The binder covers a surface of uridine/cytidine kinase from Cytophagales made up of a β-strand, a neighbouring helix, the end of another helix and the loops between them. The binder is a 76-residue miniprotein, and its variants are ranked here round by round, each against the running best. All contacts and outcomes come from computer-predicted structures assessed at the interface, not from measurements.

Target sequence: METPFIVGITGGSGSGKTTFIENLTKLIGDENICTVSQDNYYIEKDKQPEDAKGIKNFDTPYSIDLEKFYQDLQKLKNGEDVHIQEYTFNNAAAKPKMLTFTPKKVIILEGIFVFHDPRVFDIIDLKLFIEAKAHLKLSRRIKRDNVERGYDINDVLYRYENHVMPAYENYIKPHKENVDIIVRNDRNFDIALDVVKTFLHQKI

Starting binder: MKPNEETELVFRYPTKDGKGERILRIKYRYDSKRDVIDASIVIQGNDFEFIMRKDVGFELFELALAFVLRRIERGE

Here is the predicted structure of the unmutated complex.
Amino acid sequence: METPFIVGITGGSGSGKTTFIENLTKLIGDENICTVSQDNYYIEKDKQPEDAKGIKNFDTPYSIDLEKFYQDLQKLKNGEDVHIQEYTFNNAAAKPKMLTFTPKKVIILEGIFVFHDPRVFDIIDLKLFIEAKAHLKLSRRIKRDNVERGYDINDVLYRYENHVMPAYENYIKPHKENVDIIVRNDRNFDIALDVVKTFLHQKI
Amino acid sequence: MKPNEETELVFRYPTKDGKGERILRIKYRYDSKRDVIDASIVIQGNDFEFIMRKDVGFELFELALAFVLRRIERGE
């Protein structure tokens, strides 16, 4: 099997990473793309770091099993399937599935901390940063967490101010200077989507 | 190219209906410390930002410019 072309996609919470990847996958075809979300690599809740008030902080690189993520990437590069249990983020009603990542011509690695581990960063062939204005990211996160998922608004705002914003400034934003393309998603990303689609089509 | 000096190219063109004007701005700068070219392509509220590395970034920039020019040609 030829060596896969590896795309890394990051951006702060609420930037639109998932929508960009969904649209890209539709344009390239599911048969050509394997997407590995770092969201499935969170460590167990009881082991998560706590902030000064004792509240679990899922928004640090240390909340992620970075070694397992790296090892699974190495398996995919070697043509091996990867099997992992879906992470459900404290949703007691969720029935987590076993996920299978099958090596394909293009591998998309995505997550807010996907660029944190230098060993993973150095393997990624094309690096994207999805950016949106801060007020848009906050609005989108409130819609998702409070409106759609039913979390208490005071908890959503507490976590945004004390976990999400510091994580962005300290661990996510600095990588913006080292990526290949910054995709701005304040209104739409249609041009960037066309560019990336066309570029990747040449790699298949 | 002069290190850290920003170059700006400005193109002005009429809207398809002829009643307004759009502005395309292309800005770029060579960052000598990181050995990269920072570039942005902006049409009236549609920002497309780009960091151009010597090998990957040139191909991506050429594609981005081509798509932007096609939108202008179509009057978008």

## Round 1: position 51

What does Ile51→Ser do in the binder's fourth strand? It is predicted to weaken binding. Isoleucine rests against the target's Glu177 and Ile182, and its backbone hydrogen-bonds with that of target Asp180. Serine may be too short to cover this patch, though the model cannot place the variant reliably. The starting design remains the running best.

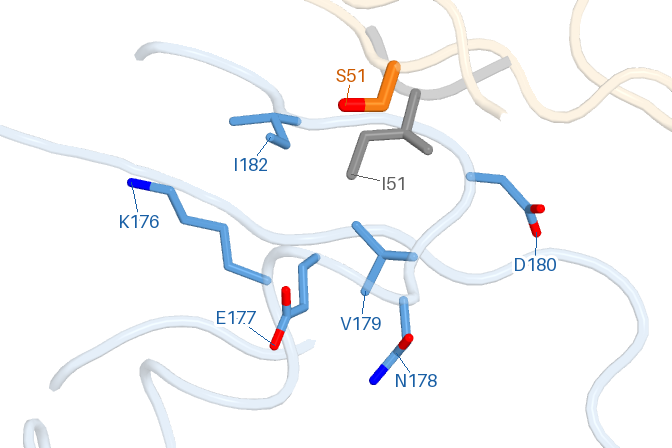
Ile51→Ser, with the old side chain in gray, the new one in orange and target residues, including Glu177, Asp180 and Ile182, in blue. In every panel, a dashed line is a polar contact in that particular model; the discussion ignores those that don't recur across predictions.

## Round 2: position 63

How does Leu63→Tyr fare in the binder's helix? By the model, this variant is less likely to bind. Leucine lies against the target's nonpolar Val195 and Phe199, where a larger ring with a hydroxyl may fit poorly. Tyrosine's own contacts are uncertain, and leucine stays.

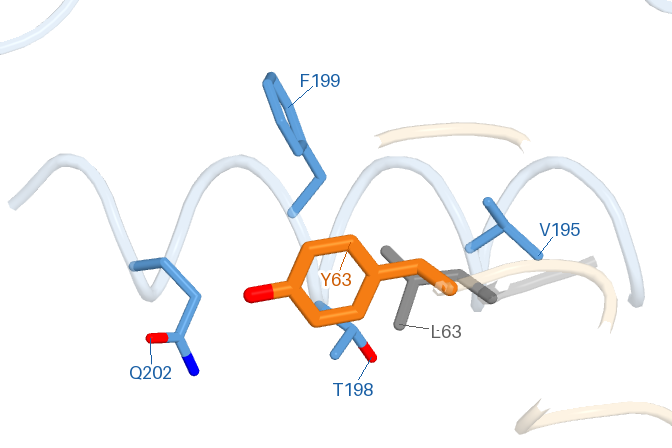
Leu63→Tyr beside target Val195, Thr198 and Phe199.

## Round 3: position 59

What about Glu59→Leu, one helical turn earlier? The change is predicted to be harmful and is dropped. Glutamate touches the target's Phe199, which might seem a natural partner for leucine. The variant has no dependable modelled position, however, and the contacts do not explain the result.

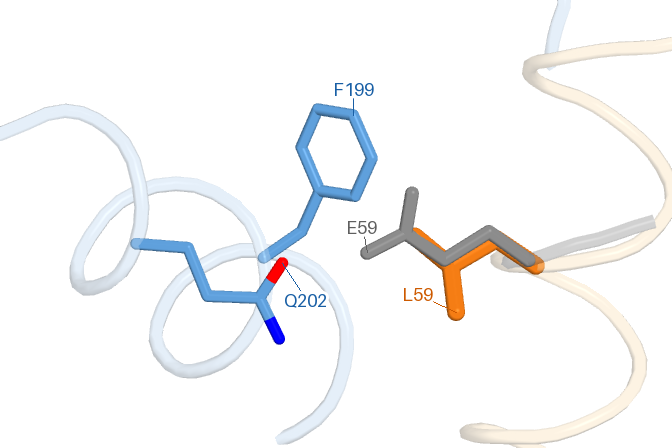
Glu59→Leu with target Phe199 and Gln202.

## Round 4: position 60

What follows from Leu60→Arg in the same helix? Predicted binding weakens, so leucine is retained. It meets the target's Phe199, and a long, charged side chain probably suits that oily setting badly. How the arginine variant would sit on the target is unclear.

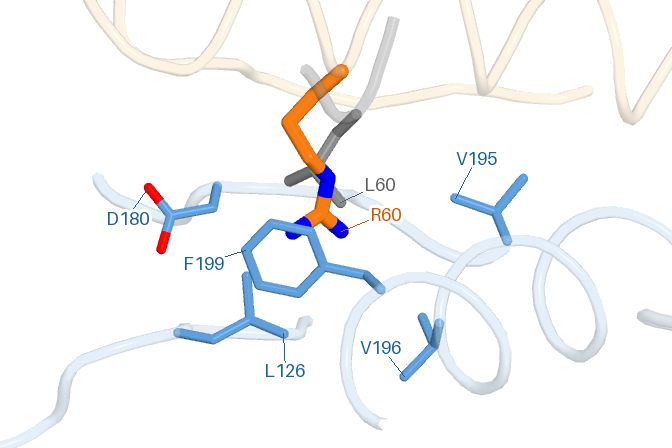
Leu60→Arg, with the variant laid onto the earlier design's pose, near target Leu126, Val195 and Phe199.

## Round 5: position 34

Does Arg34→Lys, in a binder loop, make a difference? It is predicted to be harmless, with no gain. Both positive side chains form a salt bridge with the target's Glu177, which may make them interchangeable. Binder Val56 also picks up a contact with target Asp180, but the running best stays as it is.

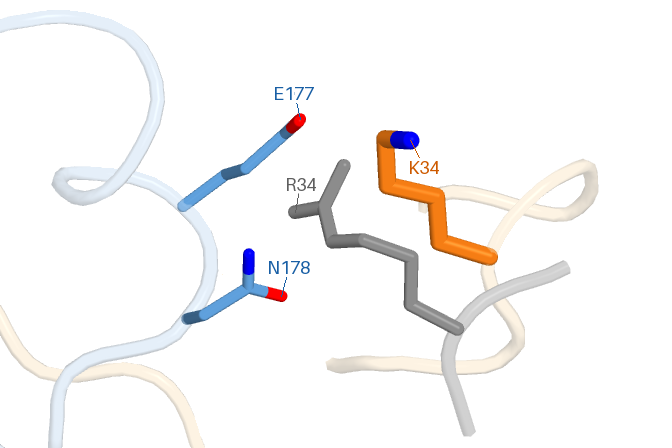
Arg34→Lys next to target Glu177 and Asn178.

## Round 6: position 67

What happens with Phe67→Ile in the binder's helix? It is predicted to strengthen binding and gives a new running best. Phenylalanine touches the target's Asp194, Val195 and Thr198, while isoleucine keeps only Asp194 and Val195.

Elsewhere, binder Glu59 gains a salt bridge with target Lys203, binder Asp47 is no longer near the like-charged target Asp186, and binder Phe48 loses contact with target Ile181. The smaller side chain may let the binder settle with its charges better matched.

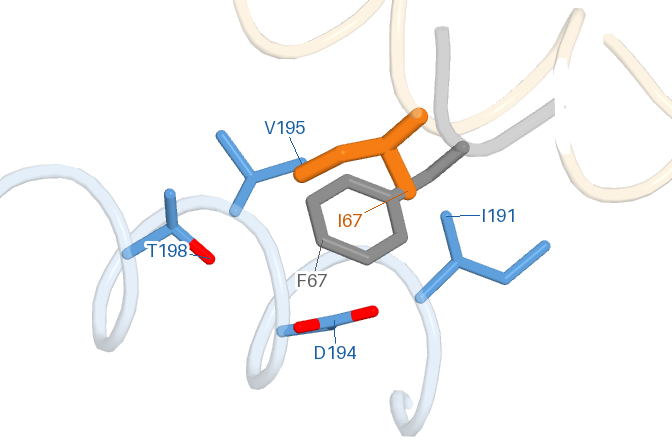
Phe67→Ile facing target Asp194, Val195 and Thr198.

## Round 7: position 64

How does the binder's helix take Ala64→Thr? The model makes binding less likely, and alanine stays. Either residue touches the target's Val195, but with threonine, binder Arg34 loses a hydrogen bond to the backbone of target Glu177 and binder Glu49 stops resting on target Ile182. The branched, polar side chain may need more room than this spot offers.

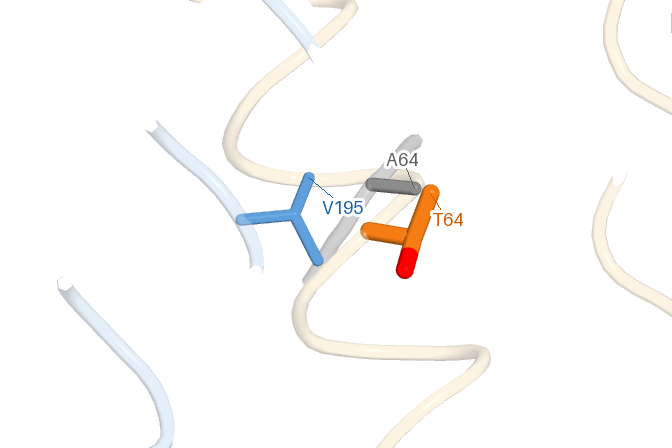
Ala64→Thr opposite target Val195.

## Round 8: position 48

What is the effect of Phe48→Gln in the binder's fourth strand? Binding is predicted to weaken, and the change is set aside. Both side chains reach the target's Ile191 and Ala192, so the cause is probably chemical: these nonpolar side chains offer glutamine's amide no hydrogen bonds to replace those it makes with water.

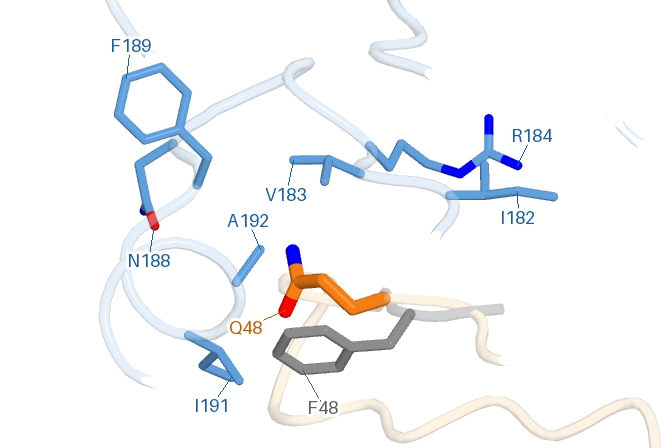
Phe48→Gln among target residues including Val183, Ile191 and Ala192.

## Round 9: position 50

And Phe50→Met, further along that strand? This change is predicted to be harmful, so phenylalanine remains. Methionine keeps the ring's contact with the target's Ile181 and adds Ala192 and Val195, while binder Asp47 gains a salt bridge with target Arg187.

However, the binder's Asp47, Ile51 and Glu59 lose their packing against the target's Arg184, Glu177 and Phe199, respectively. The rigid ring may hold the interface as a whole in a better arrangement.

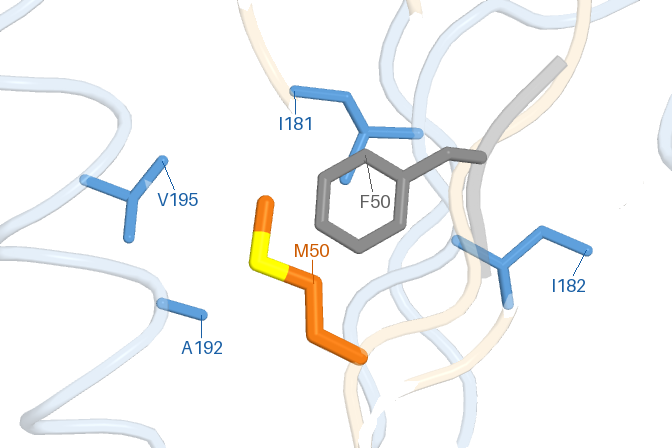
Phe50→Met, with the old binder laid onto the new pose, near target Ile181, Ala192 and Val195.

## Round 10: position 43

What comes of Ile43→Tyr in the binder's third strand? The variant is far more likely to bind, by the model, and becomes the running best. Isoleucine only grazes the target's Ile191, whereas tyrosine lies against it, suggesting that the longer aromatic side chain fills a gap.

Binder Asn46 also gains contact with target Phe189, and binder Leu63 with target Val195. These gains apparently outweigh binder Lys54 coming near another positive charge, the target's Lys127.

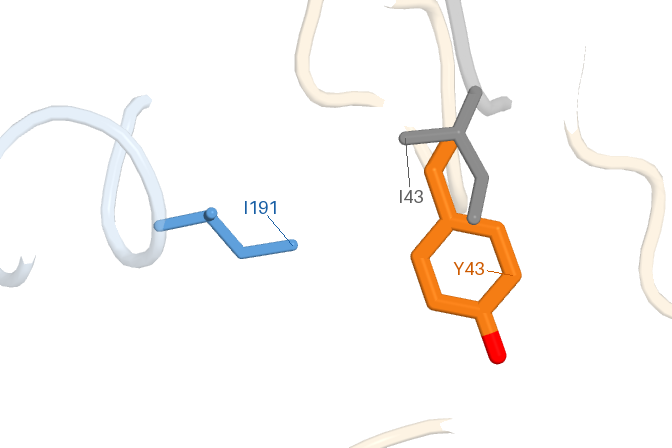
Ile43→Tyr alongside target Ile191.

## Round 11: position 48

How does Phe48→Ile compare in the binder's fourth strand? It is predicted to be helpful and is carried forward. Isoleucine keeps the contacts with the target's Ile191 and Ala192 and adds Ile181, although binder Glu59 loses its salt bridge with target Lys203. Together with the glutamine result, this suggests that the site prefers a nonpolar side chain, with a compact, branched one fitting better than a flat ring.

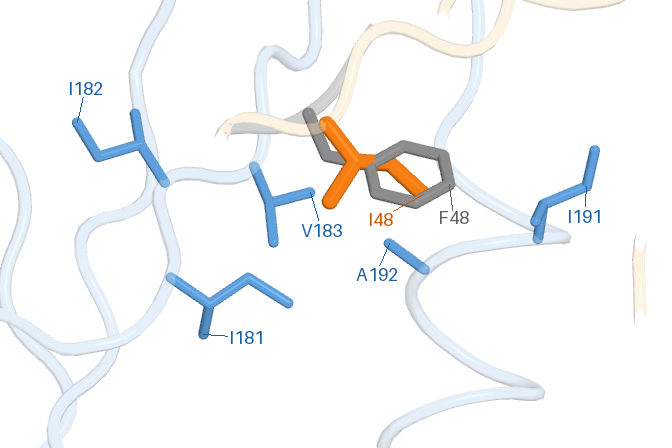
Phe48→Ile amid target Ile181, Ile191 and Ala192.

## Round 12: position 64

What does Ala64→Gly do to the binder? Predicted binding is about the same, and alanine is kept. Glycine makes only faint contact with the target's Val195, but Leu60, on the same binder helix, now reaches that valine and may compensate. The position seems to accept a smaller residue more readily than the larger threonine.

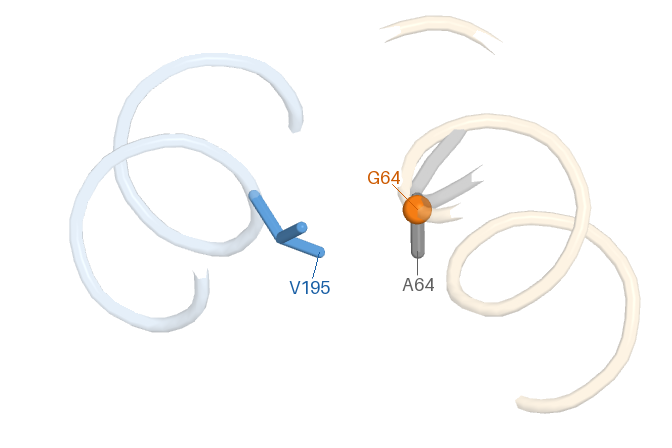
Ala64→Gly across from target Val195.

## Round 13: position 51

Where does Ile51→Lys, in the fourth strand, leave the binder? It is about as likely to bind, by the model, and the running best stands. Isoleucine here touches the target's Glu177 and Val179. Lysine forms a salt bridge with Glu177, lies along Val179 and Asp180, and keeps the backbone hydrogen bond to Asp180.

Binder Arg53 gains hydrogen bonds to the target backbone at Asn178 and Val179, and binder Lys54 is no longer close to target Lys127. Lysine's long carbon stem may supply packing that serine cannot.

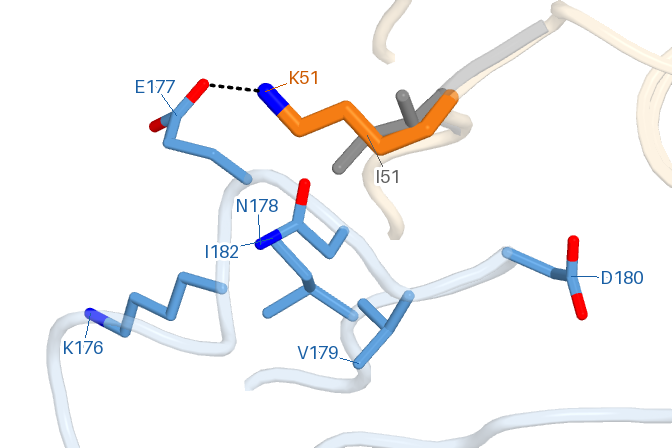
Ile51→Lys by target Glu177, Val179 and Asp180.

## Round 14: position 45

Does Gly45→Tyr matter in the loop before the binder's fourth strand? The change is predicted to be neutral and is not adopted. Glycine just brushes the target's Arg187 and Asn188, while tyrosine leans on Arg187. That contact may be worth little, or may be offset by the loss of glycine's flexibility.

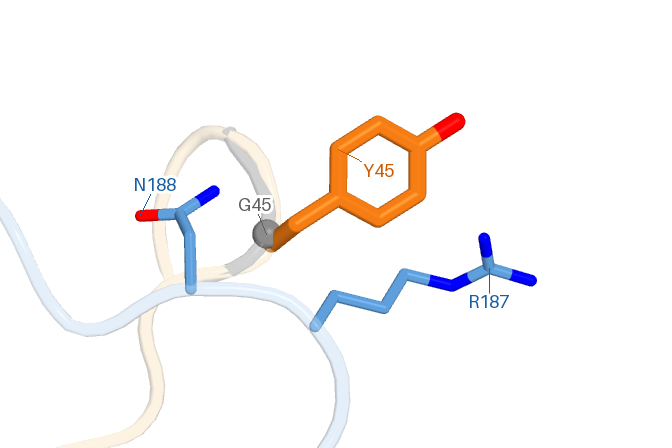
Gly45→Tyr near target Arg187 and Asn188.

## Round 15: position 46

What about Asn46→Trp, in the binder's fourth strand? It is predicted to weaken binding greatly, so asparagine stays. Asparagine hydrogen-bonds to the target's Asn188 and Asp190 and to the backbone of Asp190 and Ile191, and it touches Phe189 and Ile191.

Tryptophan still bonds to target Asn188 and Asp190 and lies against them and Ile191. The bonds to the backbone and the Phe189 contact disappear, though, and binder Tyr43 comes off target Ile191. The bulky ring probably disrupts a close polar fit that suits a small amide.

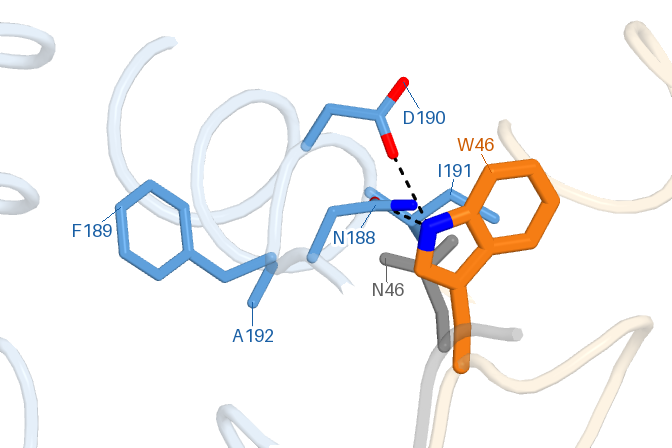
Asn46→Trp with target Asn188, Phe189, Asp190 and Ile191.

## Round 16: position 51

How does the binder fare with Ile51→Arg? Modelled binding is essentially unchanged, and isoleucine remains. Arginine trades contact with the target's Glu177 for a hydrogen bond to the backbone of Lys176, rests on Val179 and Asp180, and preserves the backbone bond to Asp180. Binder Arg53 gains the same hydrogen bonds as with lysine. Again, side-chain size seems to matter more here than charge.

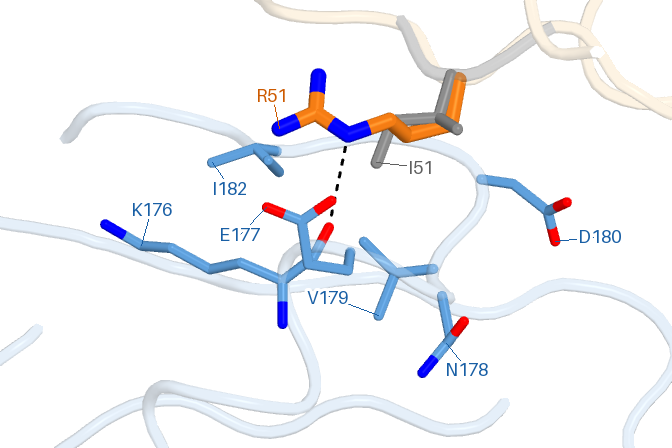
Ile51→Arg beside target Lys176, Val179 and Asp180.

## Round 17: position 60

What results from Leu60→Thr in the binder's helix? It is predicted to be harmless but no better, so leucine stays. Both residues touch the target's Ile181 and Phe199. Binder Val56 gains contact with target Leu126, while binder Ile48 loses target Ile181. Since a small, uncharged residue is tolerated, arginine's earlier trouble probably lies in its charge or length.

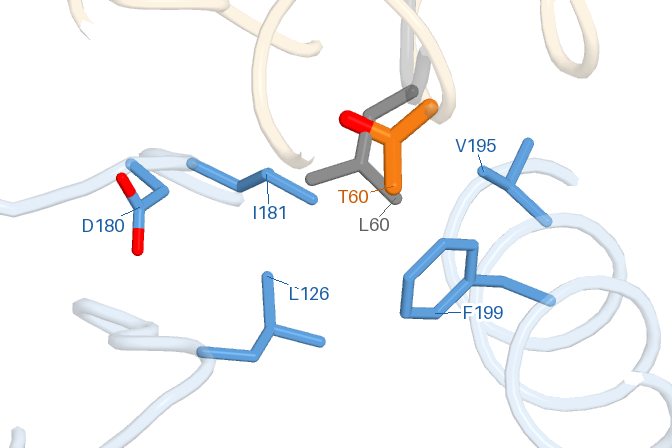
Leu60→Thr near target Leu126, Ile181 and Phe199.

## Round 18: position 34

What does Arg34→Lys do in the loop of the present running best? By the model, binding is neither more nor less likely, and arginine is kept. Arginine now touches the target's Glu177 and hydrogen-bonds to its backbone, whereas lysine forms a salt bridge with it. The two arrangements appear to be of similar value.

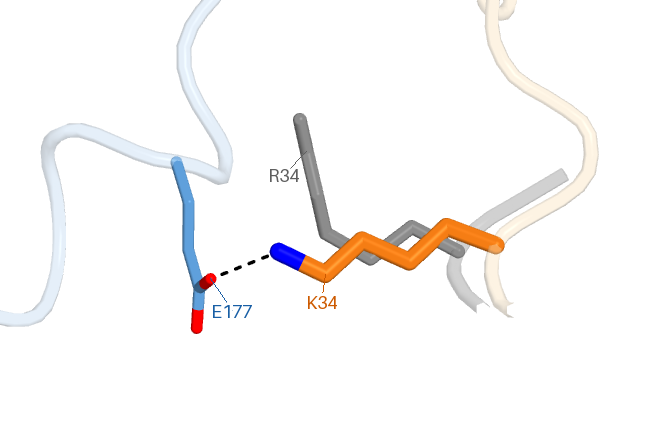
Arg34→Lys with target Glu177.

## The overall best

Which design ranks highest? It is the one from round 11, which carries Phe67→Ile, Ile43→Tyr and Phe48→Ile and is far more likely to bind than the start, by the model. Its interface is predicted with confidence.

Final binder: MKPNEETELVFRYPTKDGKGERILRIKYRYDSKRDVIDASIVYQGNDIEFIMRKDVGFELFELALAIVLRRIERGE

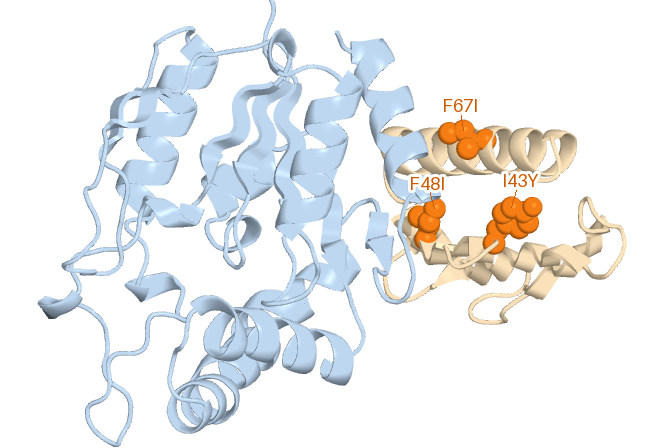
The whole final complex, with the target in pale blue, the binder in pale orange and the side chains that differ from the start as orange spheres.

## What the target wants

What do the predictions favor on this surface? They favor a binder strand that pairs with the target's backbone, here through binder residues 47, 49 and 51 bonding to target Arg184, Ile182 and Asp180. Around the target's Ile181, Ile191 and Ala192, they prefer tyrosine at binder position 43, a branched nonpolar residue at 48 and phenylalanine at 50. A small amide at binder position 46 supplies hydrogen bonds where the target's loop enters its helix.

The binder's helix covers the target's Val195 and Phe199, and there the predictions favor an uncharged residue at 60, leucine at 63, a very small residue at 64 and isoleucine over phenylalanine at 67. Binder position 34 accepts arginine or lysine, 45 glycine or tyrosine, and 51 isoleucine or a long positive side chain.

Above all, the predictions argue against tryptophan at binder position 46. They also disfavor glutamine at 48, methionine at 50, serine at 51, leucine at 59, arginine at 60, tyrosine at 63 and threonine at 64. Touching more of the target does not by itself improve predicted binding: a side chain's size and polarity must suit its site while leaving the important neighbouring contacts intact.